The binder, a nanobody, covered a face of YcfA where an exposed strand runs beside a helix, with hydrophobic side chains between them and loops around the rim. All structures and binding effects described here came from computer prediction, and none from bench experiments.

Target sequence: MKSISGKEFAKILEQNGWQLLRINGSHHIYGKPNNPARISVPIHGNQALKPGLLRYFLKVANLTDNDL

Starting nanobody: QVQLQESGGGLVQPGGSLRLSCTASESIFIASEMGWYRQISGKERELVARINLKTGKTDYSDSVKGRFTITRDNTKNTVYLQMNSLKRGDTAVYYCNARYEFQGFFLEIWGQGTQVTVSS

Backbone model:
């Protein structure tokens, strides 16, 4: 599984129909129609998501490894 | 898909009581906080009550203090909102919310909402 940061994950969300709903400080909050989740992404910093967490966020966003 | 299951809304007279419940149906991770928000028609969604699931600390909006009580059942991944002494101004759609915190990320899940109507 590819190692990606919060900033990179935010770009993937945008490419897959997730919309930036608001900005709270260093966090960008994303949502998508018909998905009950809101994902607050820290866009400053280079820390990669742990693989298990990345897998979980992909599931929440209805995405797969193919979308990375 | 991660979901919150809400129940307990309905129609009640002023001075009456209702109990809302909210269960997180997929709990690979334990939420750090759960709570209730409401949307009064024509207004923005506002906090009603929330509880930190790790510490048990609660937070209430001033408009419901002393009348509403949030509690938790960690064995069922469920929170309850006991609403007493209901007023017409409490009429709203009530939404359950769960927050998860991971590596500086926050995941927030919203319920679909349950209508509470207080009328004489």
């Amino acid at each position: 599984m590819k190692s990606i940061s919060g900033k990179e994950f935010a770009k993937i969300l945008e490419q897959n129909g997730w919309q930036l709903l608001r900005i709270n400080g260093s966090h960008h909050i994303y949502g998508k129609p018909n998905n009950p989740a809101r994902i607050s992404v820290p866009i400053h910093g280079n820390q990669a998501l742990k693989p298990g967490l990345l897998r979980y966020f992909l599931k929440v966003a209805n995405l797969t490894d193919n979308d990375l | 898909q991660v979901q919150l299951q809400e129940s307990g809304g309905g129609l009640v007279q002023p001075g009456g009581s209702l109990r809302l419940s909210c269960t997180a149906s997929e709990s690979i991770f334990i939420a750090s906080e759960m709570g209730w928000y409401r949307q009064i028609s024509g207004k923005e969604r506002e906090l009603v009550a929330r509880i930190n699931l790790k510490t048990g600390k609660t937070d209430y909006s001033d408009s419901v203090k002393g009348r509403f009580t949030i509690t938790r059942d960690n064995t069922k991944n469920t929170v309850y909102l006991q609403m007493n002494s209901l007023k017409r101004g409490d009429t709203a759609v009530y939404y359950c919310n769960a927050r998860y915190e991971f590596q500086g990320f926050f995941l927030e899940i919203w319920g679909q909402g349950t209508q509470v109507t207080v009328s004489s």

Numbering runs sequentially along each chain, without an antibody numbering scheme. At the start, the binder's CDR3 loop and the adjoining framework residue Trp110 paired backbone to backbone with target Ser40, Arg38 and Pro36. Binder Phe102, Phe105 and Leu107 gathered around target Phe57, while Phe29 in CDR1 rested on target Tyr56. Each mutant was built on the baseline, the best design up to that point.

## Mutant 1

G104E, in CDR3, was predicted to boost binding greatly. Glycine had offered only a backbone hydrogen bond to target His27. Glutamate kept that bond and laid its side chain against target Pro42 and Gln47, plausibly covering surface that had been left open. The mutant became the baseline.

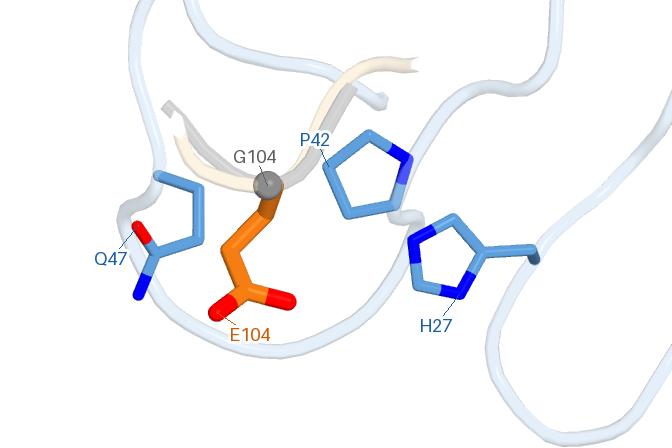
G104E near target His27, Pro42 and Gln47, with the old side chain gray, the new one orange and target residues blue. Each close-up shows one of several predicted models, with close polar atoms joined by dashes; only those that persist from model to model count as bonds in the text.

## Mutant 2

I28S in CDR1 and F102I in CDR3 came out ahead in the prediction. Ser28 grazed target Tyr56, where isoleucine had made no lasting contact. The smaller Ile102 retained target Tyr56 and Phe57 but released Leu53. Binder Phe105 gained target Phe9, Ile39 and Leu53 while losing Gly6, suggesting that the hydrophobic cluster had repacked. Both edits were carried forward, their separate contributions unknown.

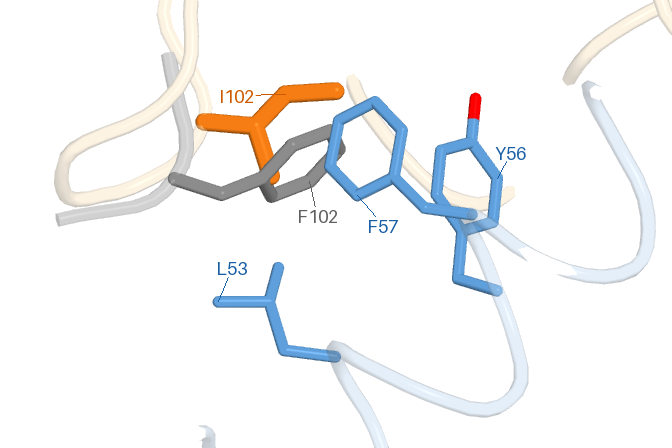
F102I beside target Leu53, Tyr56 and Phe57.

## Mutant 3

F29E with E104L was expected to hurt badly, and the complex could not be modelled reliably. The first edit put a charge where an aromatic ring had met target Tyr56. The second put a purely hydrophobic group beside target Pro42 and the polar His27. Either could have been responsible, and neither was kept.

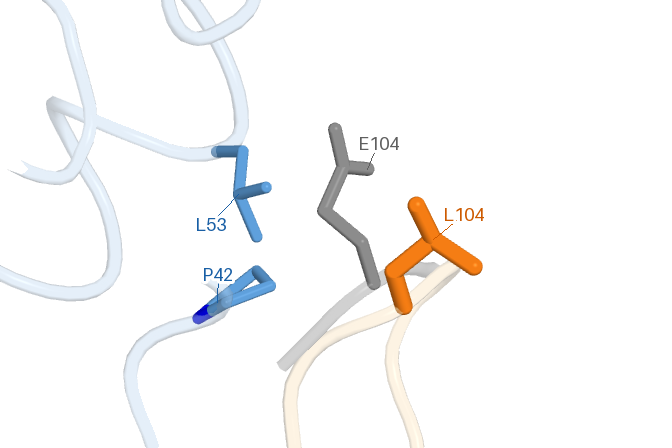
E104L shown with target Pro42 and Leu53.

## Mutant 4

The combination of E33S, E104G and F106T fell far behind in the prediction. Binder position 33 had no stable target contact before or after. Gly104 and Thr106 preserved their backbone bonds but gave up side-chain packing on target Pro42 and His27, respectively. Binder Ile102 also moved from target Tyr56 and Phe57 to Leu53. The combined loss of packing may have mattered, and the baseline stood.

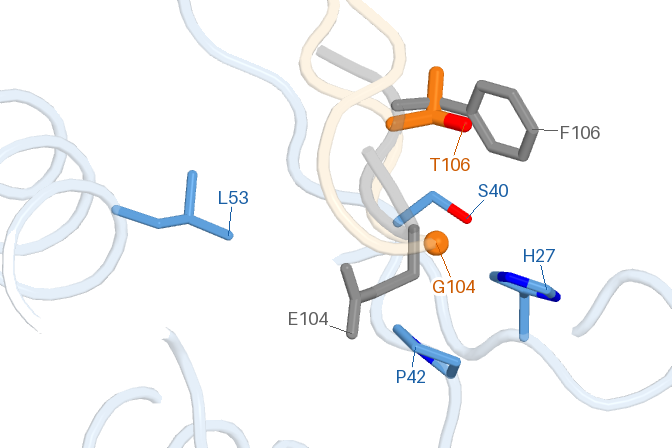
F106T and E104G with target His27, Ser40, Pro42 and Leu53.

## Mutant 5

Q103Y, E104T and E108S, all in CDR3, were predicted to be severely damaging. Gln103 had leaned on target Leu53, Glu104 on Pro42, and Glu108 had paired with the backbone of Arg38. No dependable binding geometry emerged to show which replacement was at fault, so the set was dropped without a clear explanation.

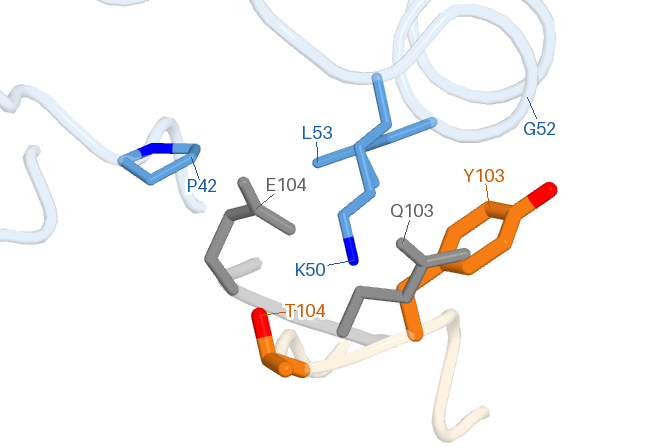
E104T and Q103Y near target Pro42, Lys50, Gly52 and Leu53.

## Mutant 6

Together, the CDR3 edits Y100L, Q103N and F106T were predicted to be advantageous. Leu100 reached target Tyr56, which the tyrosine had not steadily touched. The shorter Asn103 traded target Leu53 for Gln47 and a hydrogen bond to the Ala48 backbone. Thr106 lost the ring's packing but stayed paired with target Ser40, a role suited to a strand-favoring residue.

CDR1 contacts changed too: Phe29 left target Tyr56, while Glu26 formed a salt bridge and Ser28 a hydrogen bond with target Lys59. The gain may have reflected this wider rearrangement, and all three edits entered the baseline.

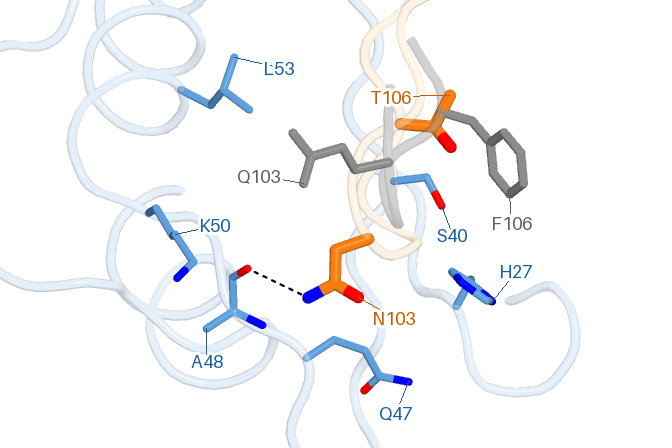
F106T and Q103N among target His27, Ser40, Gln47, Ala48, Lys50 and Leu53.

## Mutant 7

E104G alone was predicted to be tolerated, with little change either way. Glutamate had by now been hydrogen bonding to target His27 and Gln47 and touching Pro42, whereas glycine kept only the backbone bond to His27. The side chain that helped in mutant 1 thus appeared dispensable in this setting. The baseline kept Glu104.

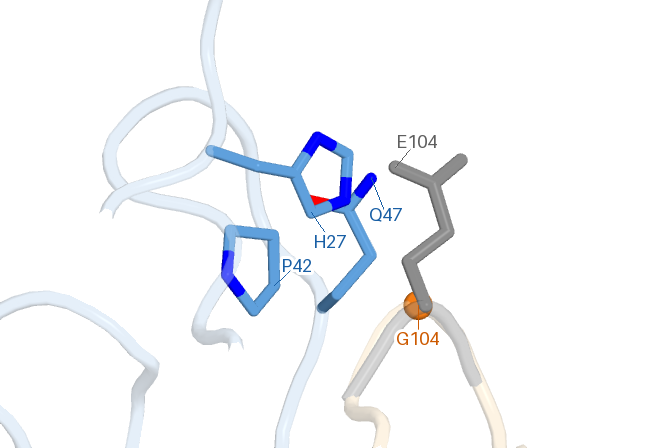
E104G next to target His27, Pro42 and Gln47.

## Mutant 8

Restoring three starting residues through S28I, N103Q and E104G was expected to diminish binding. Ile28 could not supply serine's hydrogen bond to target Lys59, and Gln103 shifted from target Gln47 and Ala48 toward Lys50 and Leu53. Binder Ile30 also lost a backbone bond to target Tyr56. Since Gly104 alone had been neutral, the other two edits were the likelier cause. None was adopted.

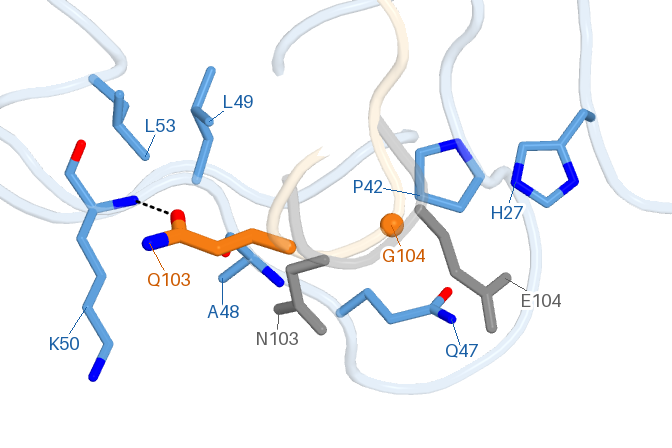
E104G and N103Q with target His27, Pro42, Gln47, Ala48, Leu49, Lys50 and Leu53.

## Mutant 9

For S28N, L100R and F105S, the prediction was a steep loss of binding, with no trustworthy placement of the nanobody. Phe105 had been nestled among target Phe9, Val41, Pro42, Leu49 and Phe57, a hydrophobic pocket that serine could hardly fill. That was a plausible cause, although the residues facing target Lys59 and Tyr56 changed as well. The mutant was discarded.

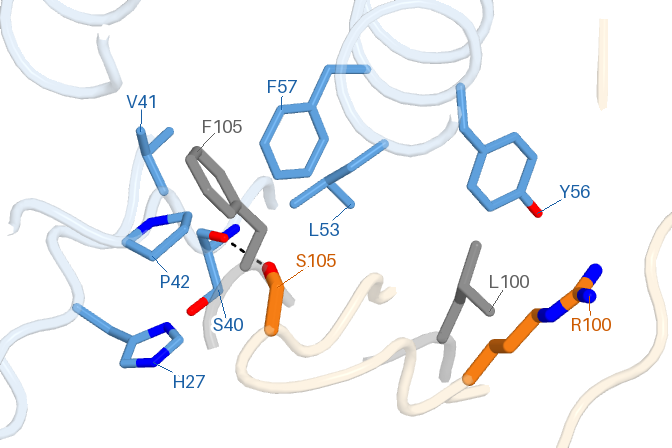
F105S and L100R with target His27, Ser40, Val41, Pro42, Leu53, Tyr56 and Phe57.

## Mutant 10

E26K, T106N and I109T were expected to hurt greatly, leaving the binding mode uncertain. Lys26 put a positive charge where glutamate had paired with target Lys59. Asparagine is less suited than threonine to strand pairing, here with target Ser40, and Thr109 offered less hydrophobic surface to target Pro36 and Val60. Any of these could have contributed, and the baseline was unchanged.

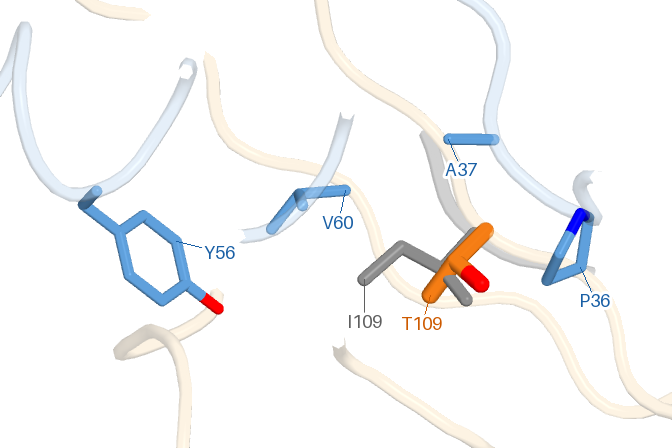
I109T, laid onto the earlier design's pose, with target Pro36, Ala37, Tyr56 and Val60.

## Mutant 11

S32D, in CDR1, came out about level in the prediction. Neither serine nor aspartate held a contact with the target, consistent with a position where an added charge mattered little. The baseline retained serine.

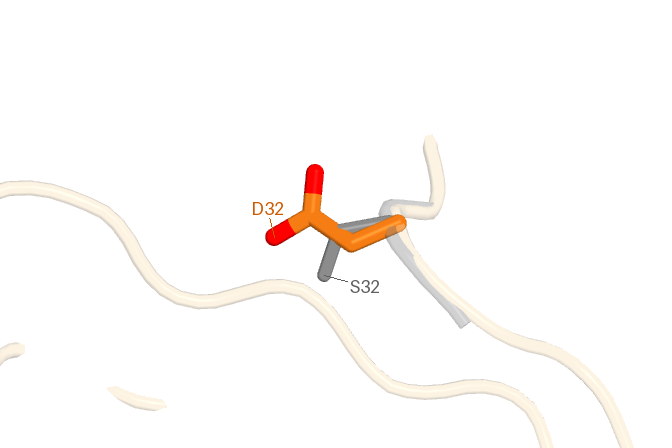
S32D, with no target residue close enough to be drawn.

## Mutant 12

The edits I30N, N103D and T106S were predicted to diminish binding sharply. Asn30 lost both the packing and the backbone bond that isoleucine had made with target Tyr56, and binder Ser28 let go of target Lys59. Asp103 exchanged target Gln47 and Ala48 for a salt bridge with Lys50, while Ser106 still paired with target Ser40. The new salt bridge apparently could not offset the losses, and the edits were set aside.

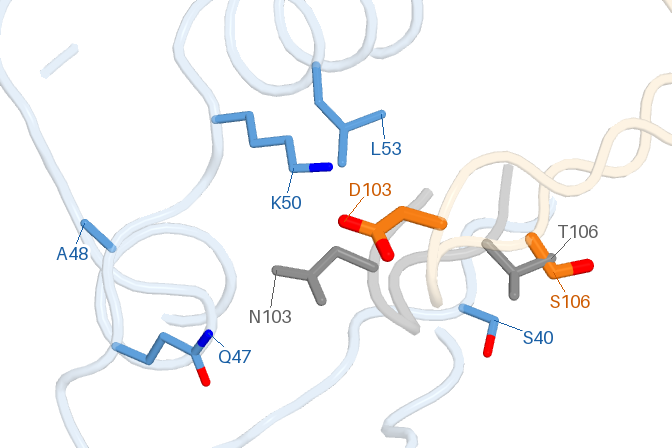
N103D and T106S near target Ser40, Gln47, Ala48, Lys50 and Leu53.

## Mutant 13

A31I plus E104G was predicted to be highly damaging, and no convincing complex formed. Binder Ala31 had made no regular target contact, so the contacts offered little explanation. Given the neutral result for Gly104 alone, the bulkier Ile31 may have disturbed CDR1, by itself or in combination. The baseline remained.

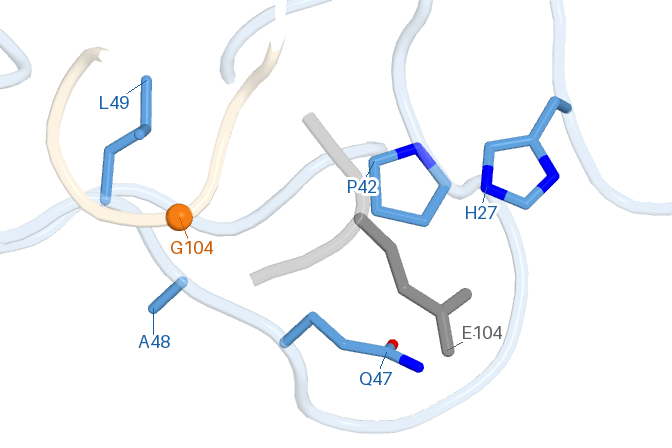
E104G, laid onto the earlier design's pose, with target His27, Pro42, Gln47, Ala48 and Leu49.

## Mutant 14

On its own, I102A came out far behind in the prediction, with the nanobody's position unresolved. Ile102 had packed against target Leu49 and Leu53, and trimming it to a methyl group may have removed support that this version of CDR3 needed. The edit was not retained.

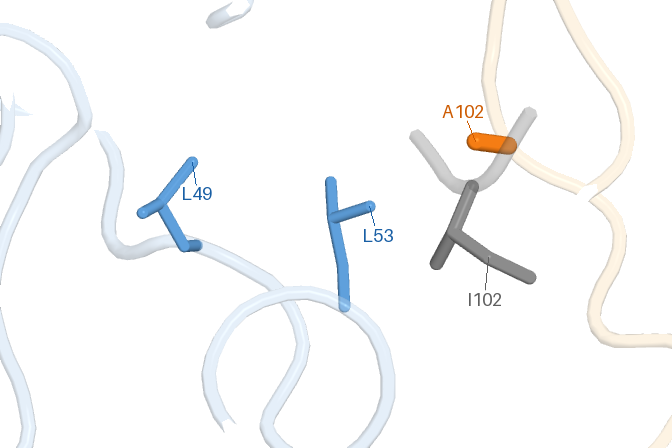
I102A beside target Leu49 and Leu53.

## Mutant 15

A large drop in binding was predicted for L100F, N103Y and L107D, which gave no credible docked structure. Leu107 had sat among target Ile39, Tyr56, Phe57 and Val60, where burying a carboxylate would probably be costly. The larger rings at binder positions 100 and 103 might also have crowded target Tyr56 and Gln47. The baseline held.

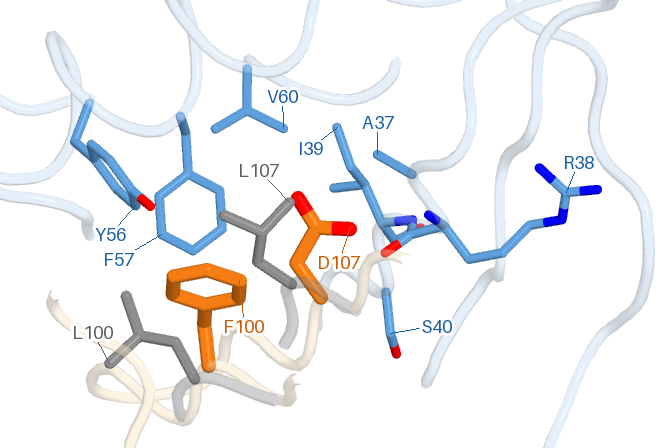
L107D and L100F, laid onto the earlier design's pose, with target Ala37, Arg38, Ile39, Ser40, Tyr56, Phe57 and Val60.

## Mutant 16

Combining S32D, I102A and E104G was expected to help. Asp32 remained without a steady target partner, Ala102 only brushed target Leu49 and Leu53, and Gly104 kept just its backbone bond to target His27. Singly, two of these edits had been neutral and I102A strongly unfavorable, and the contacts did not explain the reversal. Glycine's flexibility may have let the loop accommodate alanine. All three edits were carried forward.

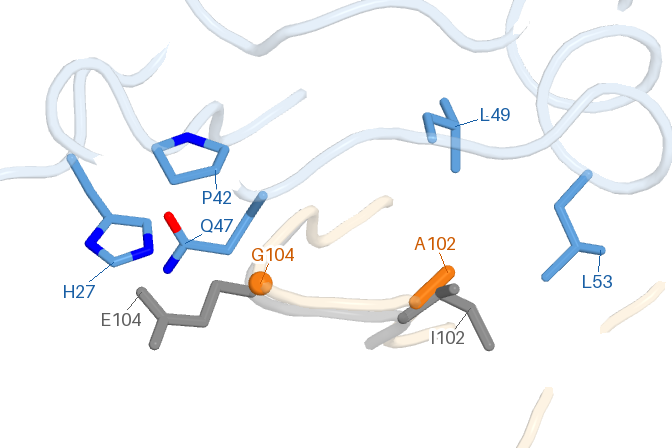
E104G and I102A with target His27, Pro42, Gln47, Leu49 and Leu53.

## The resulting design

Mutant 16 was the best overall, with a confidently modelled interface and far better predicted binding than the start. It carried I28S, S32D, Y100L, F102A, Q103N and F106T, with position 104 back at glycine.

Final sequence: QVQLQESGGGLVQPGGSLRLSCTASESSFIADEMGWYRQISGKERELVARINLKTGKTDYSDSVKGRFTITRDNTKNTVYLQMNSLKRGDTAVYYCNARLEANGFTLEIWGQGTQVTVSS

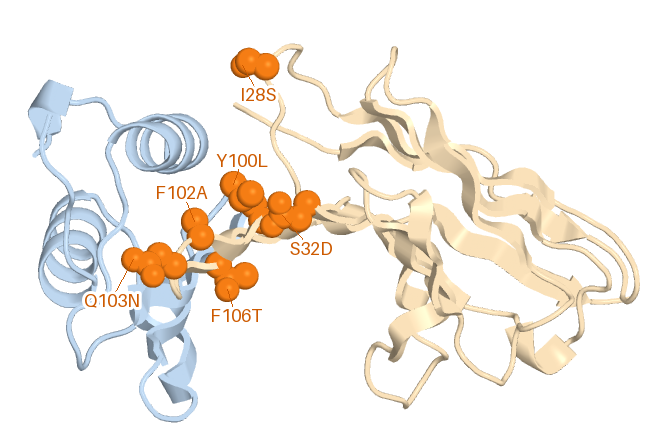
The whole final complex, with the target pale blue, the binder pale orange and side chains that differ from the start as orange spheres.

## What the predictions favored

The predictions favored a binder strand running along target Ser40, Arg38 and Pro36, paired through the backbones of Thr106, Glu108 and Trp110. Hydrophobic side chains between them completed the core: Phe105 in the pocket around target Phe9, Val41 and Leu49, Leu107 against Tyr56 and Phe57, and Ile109 on Pro36 and Val60.

At the rim, the preferred designs placed aliphatic Ile30 and Leu100 on target Tyr56, acidic Glu26 and small polar Ser28 at target Lys59, and a short amide, Asn103, at the target Ala48 backbone. Binder positions 102 and 104 depended on context. Glutamate or glycine could each supply the backbone bond from 104 to target His27, while Ala102 was favored only alongside Gly104 and Asp32.

The changes to avoid were polar replacements at binder positions 30, 105, 107 and 109, a positive charge facing target Lys59, and added bulk at binder positions 31 and 103. Each appeared only in mutants with several edits, so these cautions remained inferences.